# Shaping a minibinder against a SiaC family protein

The target is a SiaC family regulatory phosphoprotein domain-containing protein from Cytophagales, possibly just one domain of it.

Target sequence: MENFVIANQRNLTFPQVYLDVDSGKCQIAGNSYMENAPDFYRPILDWITQYIDQYQGELFWDFNLDYYNSCSKKMLIMIVKKLCNYKSSGGNAAIQWYYYPEDQTMLEDVEDLKMFTKISIKTIAHKTGRLALRMPPPNLPNINC

Starting 64-residue minibinder: SLSPEERARRDIAAFGEIFPGLAKNVEYSYEEGASPEETRQLIRQLLRHLSWTNPKAAELLKRI

The two are predicted to dock like this:
């Protein structure tokens, strides 16, 4: 299986996505506004299933979203549930979730996830204001192939 | 032969025939200043991942 990469620095409505096969380090960052969230997120859910099936490796997930609409929220919850199911079956999975202290709605969403799941979710407050504190993306694969 | 801008518009339209919702997001980025090459690469990245379960996406990827 291959790395999953959506590198869209100028796209304000799709998040950047970097899912790394070698390390199991995964990141979703930016904004998520799409009208048909299942079309965007289904391949991500399939990647997680395939990664678990082929490698049974460690999955470390970093959520660094600035905003997500309600359709995206449902799909993000499905990702968290898939990681939780993996952990419950004996897999190694962990979540790190960045939030802005002024965003009470996102904080409530993450606290709800902590309450309903058995997976460790580490919440990390962004430092003051909205800065370019996004984690660097993983190295991009050579897509000329 | 199409210019890069004409090719980008054609590719967005072809992508939208399969994924009209996602194509709106791609078009928004193009109208907000993404280059034709950035637009083509975004569409190819999306199609690469969508091709797993959609034969029309796989077919389009071969042409773009």
């Amino acid at each position: 299986m291959e790395n999953f990469v959506i590198a869209n620095q100028r796209n304000l409505t799709f998040p950047q996505v970097y899912l790394d096969v070698d390390s199991g380090k995964c990141q979703i960052a930016g904004n998520s506004y799409m009208e048909n969230a299942p079309d965007f997120y289904r391949p991500i859910l399939d990647w997680i299933t395939q990664y678990i099936d082929q490698y049974q490796g460690e999955l470390f997930w970093d959520f660094n979203l600035d905003y997500y609409n309600s359709c995206s929220k449902k799909m993000l919850i499905m990702i968290v549930k898939k990681l939780c199911n993996y952990k419950s079956s004996g897999g190694n999975a962990a979540i790190q979730w960045y939030y802005y202290p002024e965003d009470q709605t996102m904080l409530e969403d993450v606290e709800d996830l902590k309450m309903f799941t058995k997976i460790s979710i580490k919440t990390i407050a962004h430092k003051t204001g909205r800065l370019a504190l996004r984690m660097p993306p993983p190295n991009l694969p050579n897509i000329n192939c | 032969s199409l210019s890069p801008e004409e090719r980008a518009r054609r590719d967005i339209a072809a992508f939208g025939e399969i994924f009209p919702g996602l194509a709106k997001n791609v078009e928004y980025s193009y109208e907000e200043g993404a280059s034709p090459e950035e637009t083509r690469q975004l569409i190819r990245q999306l199609l690469r991942h969508l091709s797993w379960t959609n034969p029309k996406a796989a077919e389009l990827l071969k042409r773009i």

The binder docks through two helices. In helix 2, Leu22, Asn25 and Val26 gather around the target's Phe14, while Lys24 pairs with target Glu35. Helix 3 adds Leu42 and Leu46 to that cluster and sets His49 against a target strand at Phe4 and Ile6.

All structures and outcomes here are computed, and none has been confirmed by experiment. Each variant makes substitutions in the best binder so far, called the parent.

## 1. Gly33→Tyr, His49→Tyr, Leu50→Glu

His49 hydrogen-bonds to the backbone of target Val5, Gly33 grazes target Arg10, and Leu50 skirts target Asp39 and Pro43. The modelled interface deteriorates sharply, leaving no reliable placement. Glu50 may repel Asp39, though any of the three substitutions could be responsible.

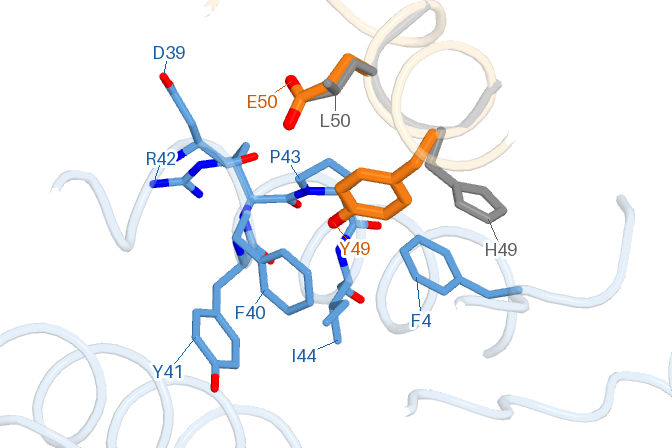
His49→Tyr and Leu50→Glu overlaid on the parent's pose, with old side chains gray, new ones orange and target residues, including Phe4 and Asp39, blue. Each close-up shows one of several predicted models, with close polar atoms joined by dashes; a bond that most other predictions lack is treated as absent in the text.

## 2. Gln41→Glu

Gln41, in helix 3, has no lasting contact with the target. Predicted affinity is higher, and this variant becomes the parent. Glu41 makes no stable contact either, but the binder's Tyr28 now meets target Leu140, and its Glu32 meets target Leu12. The benefit therefore seems indirect.

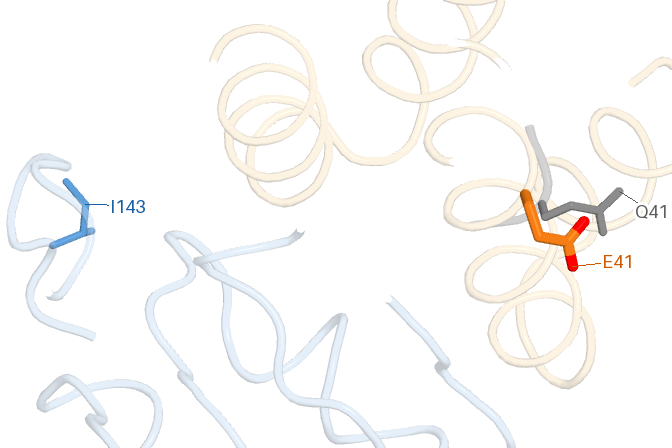
Gln41→Glu, shown with target Ile143.

## 3. Leu22→His, Leu46→Tyr

Both leucines rest against the target's Phe14 and Phe40. The pair of substitutions is expected to reduce affinity greatly, and the binder has no dependable pose. Rings with polar groups probably fit this oily patch less well than leucine does.

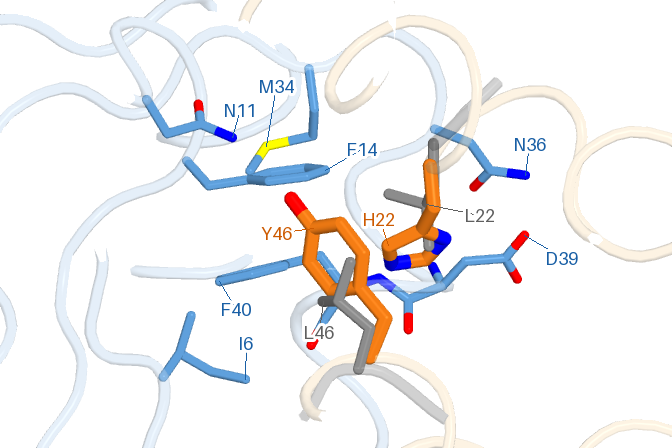
Leu22→His and Leu46→Tyr on the parent's pose, with target Phe14 and Phe40.

## 4. Ser29→Tyr, Ser35→Thr, Gln45→Lys

Ser29 brushes the target's Arg10–Thr13 loop, and Ser35 has no steady partner. Gln45 lies against target Ile6 and hydrogen-bonds to the neighboring Ala7 backbone. Predicted affinity is much lower.

Tyr29 reaches target Leu12, but the binder's Tyr28 and Glu32 lose it, and Lys45 holds nothing steadily. Disruption at both loop and strand may add up.

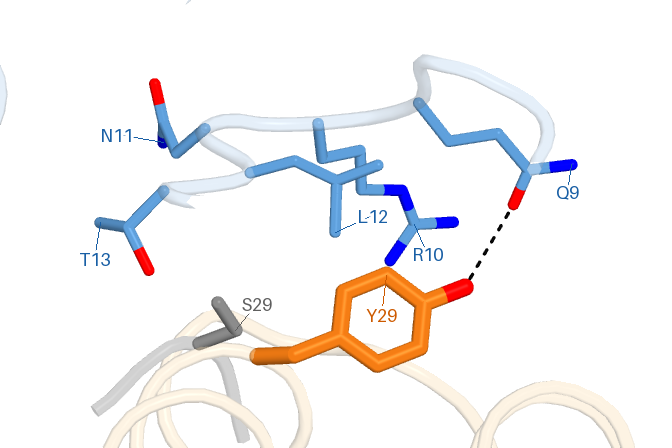
Ser29→Tyr beside target Arg10, Asn11 and Leu12.

## 5. Gly21→Asn, Asn25→Met

Gly21 sits at the edge of target Glu35, while Asn25 hydrogen-bonds to the target's Thr13 and Tyr33 backbone. The modelled interface deteriorates severely, and docking becomes uncertain. Methionine cannot reproduce those hydrogen bonds, a plausible cause, although Asn21 may contribute.

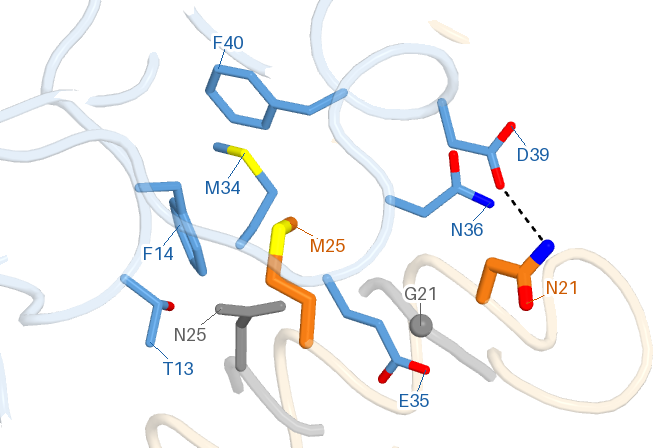
Gly21→Asn and Asn25→Met with target Thr13, Phe14 and Glu35.

## 6. Gly21→His, Arg48→Gln

In the parent, Gly21 and Arg48 only skim target Glu35 and Glu2, respectively. Predicted affinity is lower. Both new residues hydrogen-bond to those glutamates, yet contacts with target Arg10 and Leu12 disappear elsewhere. The added bonds may not repay a looser hold on that loop.

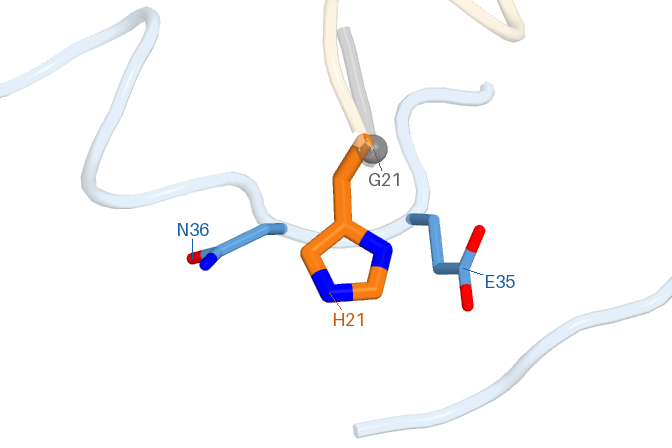
Gly21→His beside target Glu35 and Asn36.

## 7. Arg7→Lys, Phe19→Tyr, His49→Asn

Arg7 has no regular target contact, Phe19 leans on target Asp39, and His49 spans target Phe4 to Ile6. The modelled interface deteriorates. Tyr19 scarcely reaches Asp39, and Asn49 keeps only Phe4, suggesting that a small polar side chain covers the strand poorly.

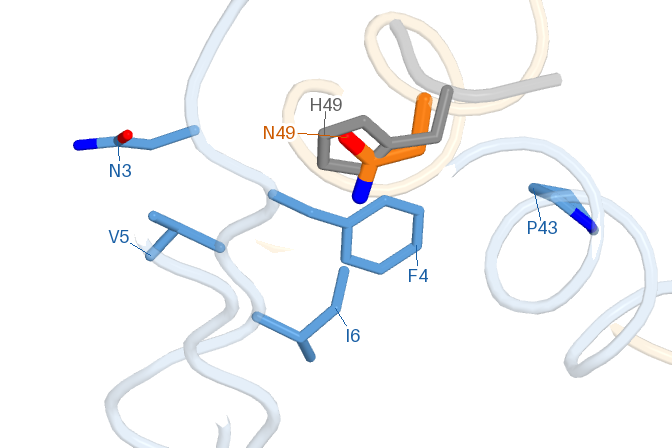
His49→Asn with target Phe4, Val5 and Ile6.

## 8. Leu22→Thr, Tyr28→Phe

Leu22 nestles among target Phe14, Asp39 and Phe40; Tyr28 touches target Leu12, Thr13, Pro138 and Leu140. Predicted affinity is far lower, with no trustworthy pose. Threonine may underfill the hydrophobic patch, but its effect cannot be separated from losing the tyrosine hydroxyl.

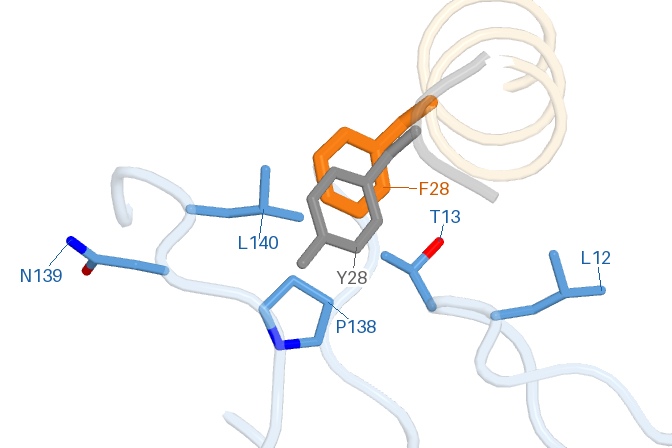
Tyr28→Phe among target Leu12, Thr13, Pro138 and Leu140.

## 9. Gln45→Asp

Gln45 engages the target's Ile6 and Ala7 backbone. This substitution is expected to reduce affinity. Asp45 only grazes both, and the binder's Leu46 also loses Ile6. In this parent, the shorter side chain seems to give up a useful hold.

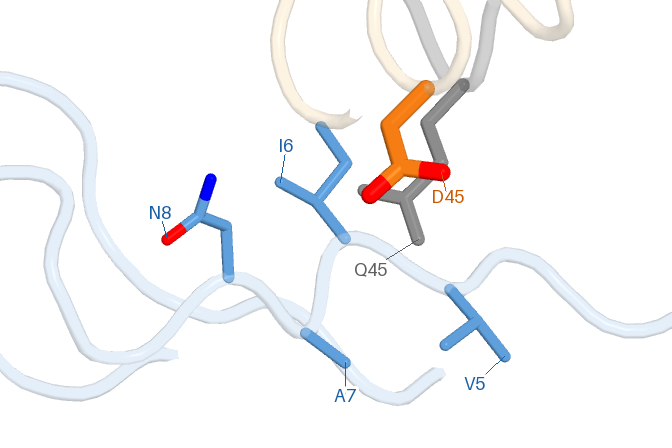
Gln45→Asp beside target Ile6 and Ala7.

## 10. Ser29→Tyr, Glu32→Gln, His49→Leu

Ser29 skims the target's Arg10–Thr13 loop, Glu32 rests on its Leu12, and His49 lines its Phe4–Ile6 strand. The modelled interface improves, and all three substitutions carry forward.

Leu49 gives up the backbone hydrogen bond but adds target Phe40, Pro43 and Ile44, while the binder's Trp52 gains target Met1, Pro43 and Gln50. Tyr29 hydrogen-bonds to target Asn8, and Gln32 largely withdraws. Better hydrophobic burial at position 49 is an attractive explanation, though it is not tested alone.

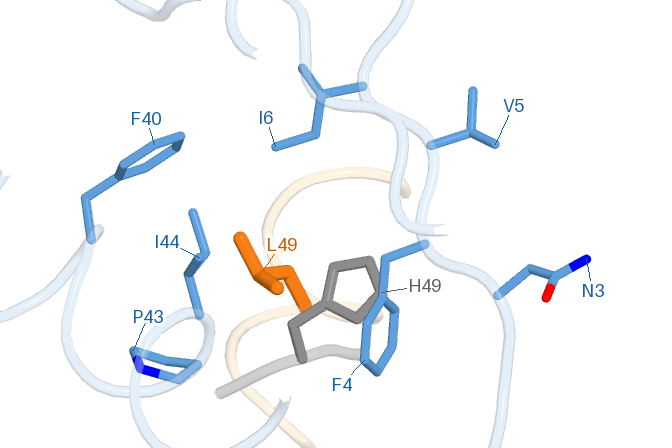
His49→Leu among target Phe4, Phe40, Pro43 and Ile44.

## 11. Lys24→Phe, Ala34→Tyr, Leu50→Tyr

Lys24 lies along target Glu35, Ala34 brushes target Arg10, and Leu50 borders target Asp39, Phe40 and Pro43. Predicted affinity is much lower, and the binder cannot be placed reliably. The added rings may crowd the interface, or the lost positive charge may matter.

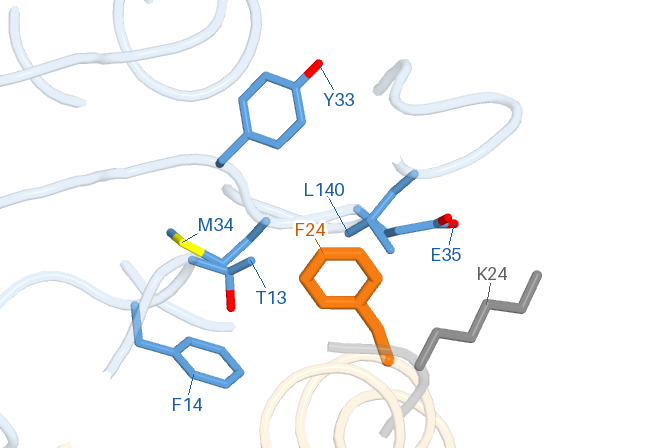
Lys24→Phe overlaid on the parent's pose, near target Met34 and Glu35.

## 12. Lys24→Tyr

Here Lys24, the partner of target Glu35, changes alone. The modelled interface deteriorates drastically, with no settled pose. Replacing this lysine is enough to do the damage, probably because a neutral ring cannot complement the glutamate's charge.

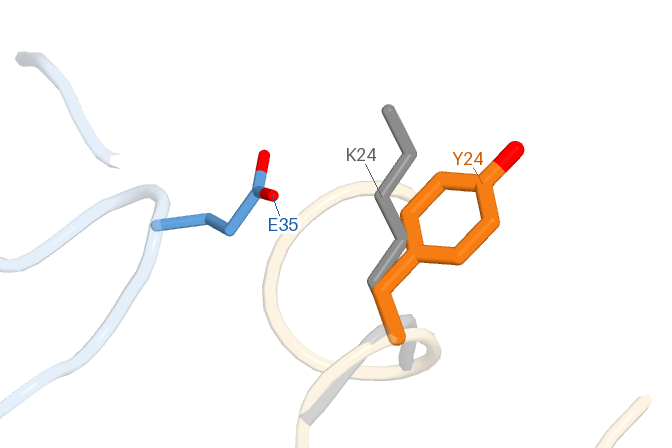
Lys24→Tyr on the parent's pose, beside target Glu35.

## 13. Leu42→Lys, Leu50→Gly

Leu42 presses against target Phe14, and Leu50 lightly contacts the target helix around Phe40. These substitutions are expected to reduce affinity steeply, and no convincing pose emerges. The likely costs are a charge in the hydrophobic cluster and a glycine that loosens helix 3.

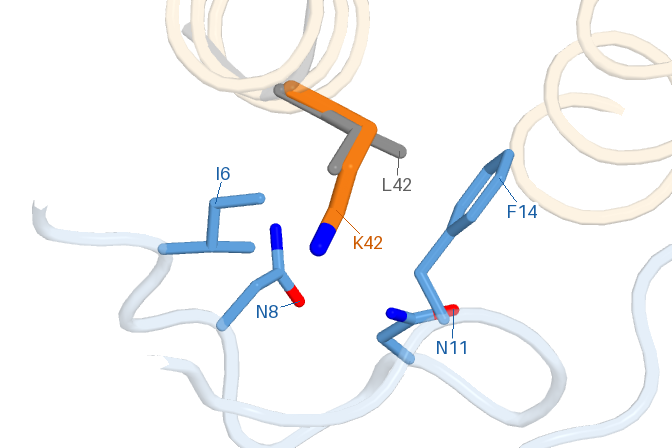
Leu42→Lys on the parent's pose, near target Ile6 and Phe14.

## 14. Ala8→Val, Gln45→Asp

Ala8, in helix 1, has no persistent target contact; Gln45 still engages target Ile6 and Ala7. Predicted affinity is higher, and both substitutions join the parent.

The contacts do not explain this: Val8 makes no steady ones, and Asp45 merely skims target Val5 and Ile6. Since Gln45→Asp is unfavorable in variant 9, either Val8 or the substitutions from variant 10 may tip the balance.

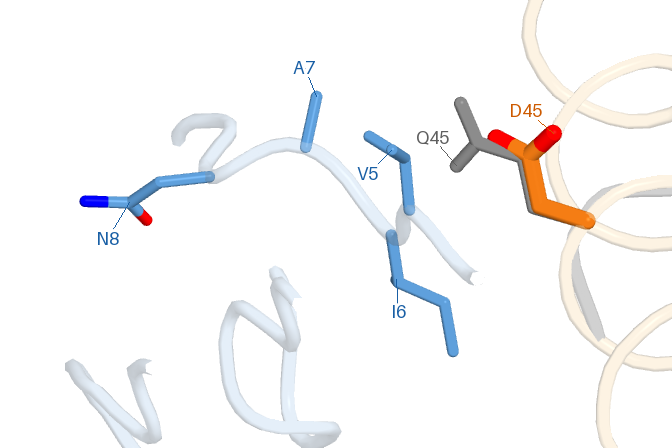
Gln45→Asp with target Val5, Ile6 and Ala7.

## 15. Asp45→Thr

Asp45 makes only glancing contact with target Val5 and Ile6. The modelled interface deteriorates greatly. Thr45 settles against Ile6, but the binder's Leu49 loses target Ile44 and its Trp52 loses target Asp46. The local gain may shift helix 3 out of a better fit.

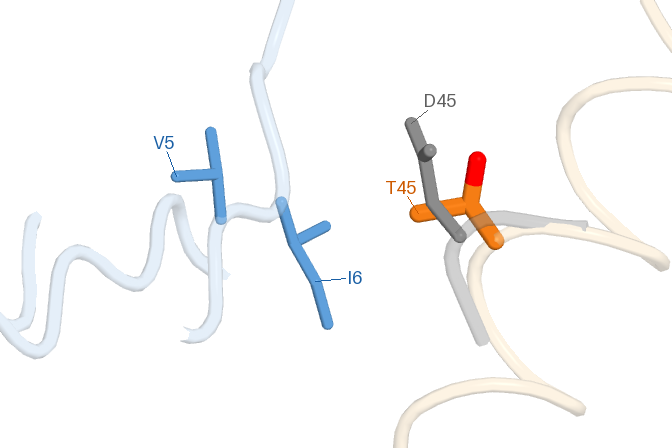
Asp45→Thr beside target Val5 and Ile6.

## 16. Lys24→Asp, Val26→Asn, Leu50→Gln

Lys24 forms a salt bridge with target Glu35, Val26 touches target Phe14, and Leu50 fringes the target helix. Predicted affinity is far lower, and the binder's position becomes unclear. Charge repulsion from Asp24 and the two polar replacements could all contribute.

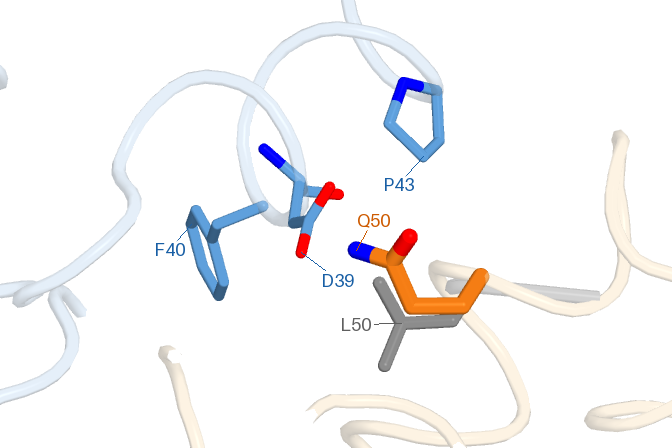
Leu50→Gln on the parent's pose, near target Asp39, Phe40 and Pro43.

## What this target wants

Variant 14 is the best design overall, carrying Ala8→Val, Ser29→Tyr, Glu32→Gln, Gln41→Glu, Gln45→Asp and His49→Leu. Its interface is modelled with confidence, and its predicted affinity is far higher than the starting design's.

Final sequence: SLSPEERVRRDIAAFGEIFPGLAKNVEYYYEQGASPEETRELIRDLLRLLSWTNPKAAELLKRI

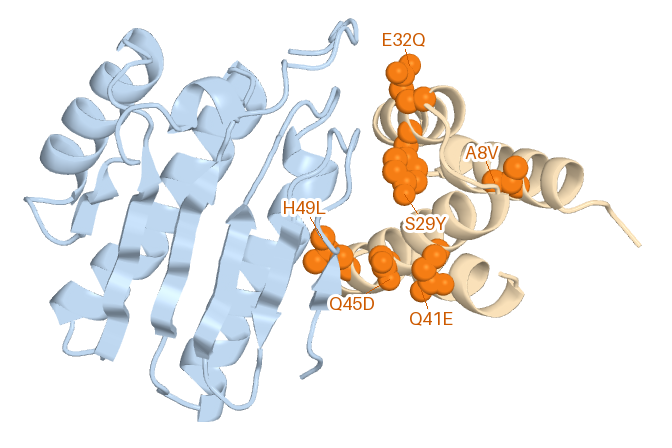
The final complex, with the target pale blue, the binder pale orange and side chains that differ from the start as orange spheres.

The predictions favor aliphatic side chains against the target's aromatic surface: binder Leu22, Val26, Leu42 and Leu46 around target Phe14, and binder Leu49 among target Phe4, Phe40, Pro43 and Ile44. The binder's own aromatics flank this core, with Tyr28 and Tyr29 on target loops and Trp52 along the target helix. Polar recognition comes from Lys24, paired with target Glu35, and Asn25, hydrogen-bonded to the target's Thr13 and Tyr33 backbone.

The predictions argue against polar residues in the hydrophobic cluster and against replacing Lys24, Asn25 or Leu50, although of these only Lys24 is changed alone. Position 45 appears to depend on context, with aspartate preferred over threonine in the final design. More broadly, they disfavor adding a local contact at the expense of the fit elsewhere.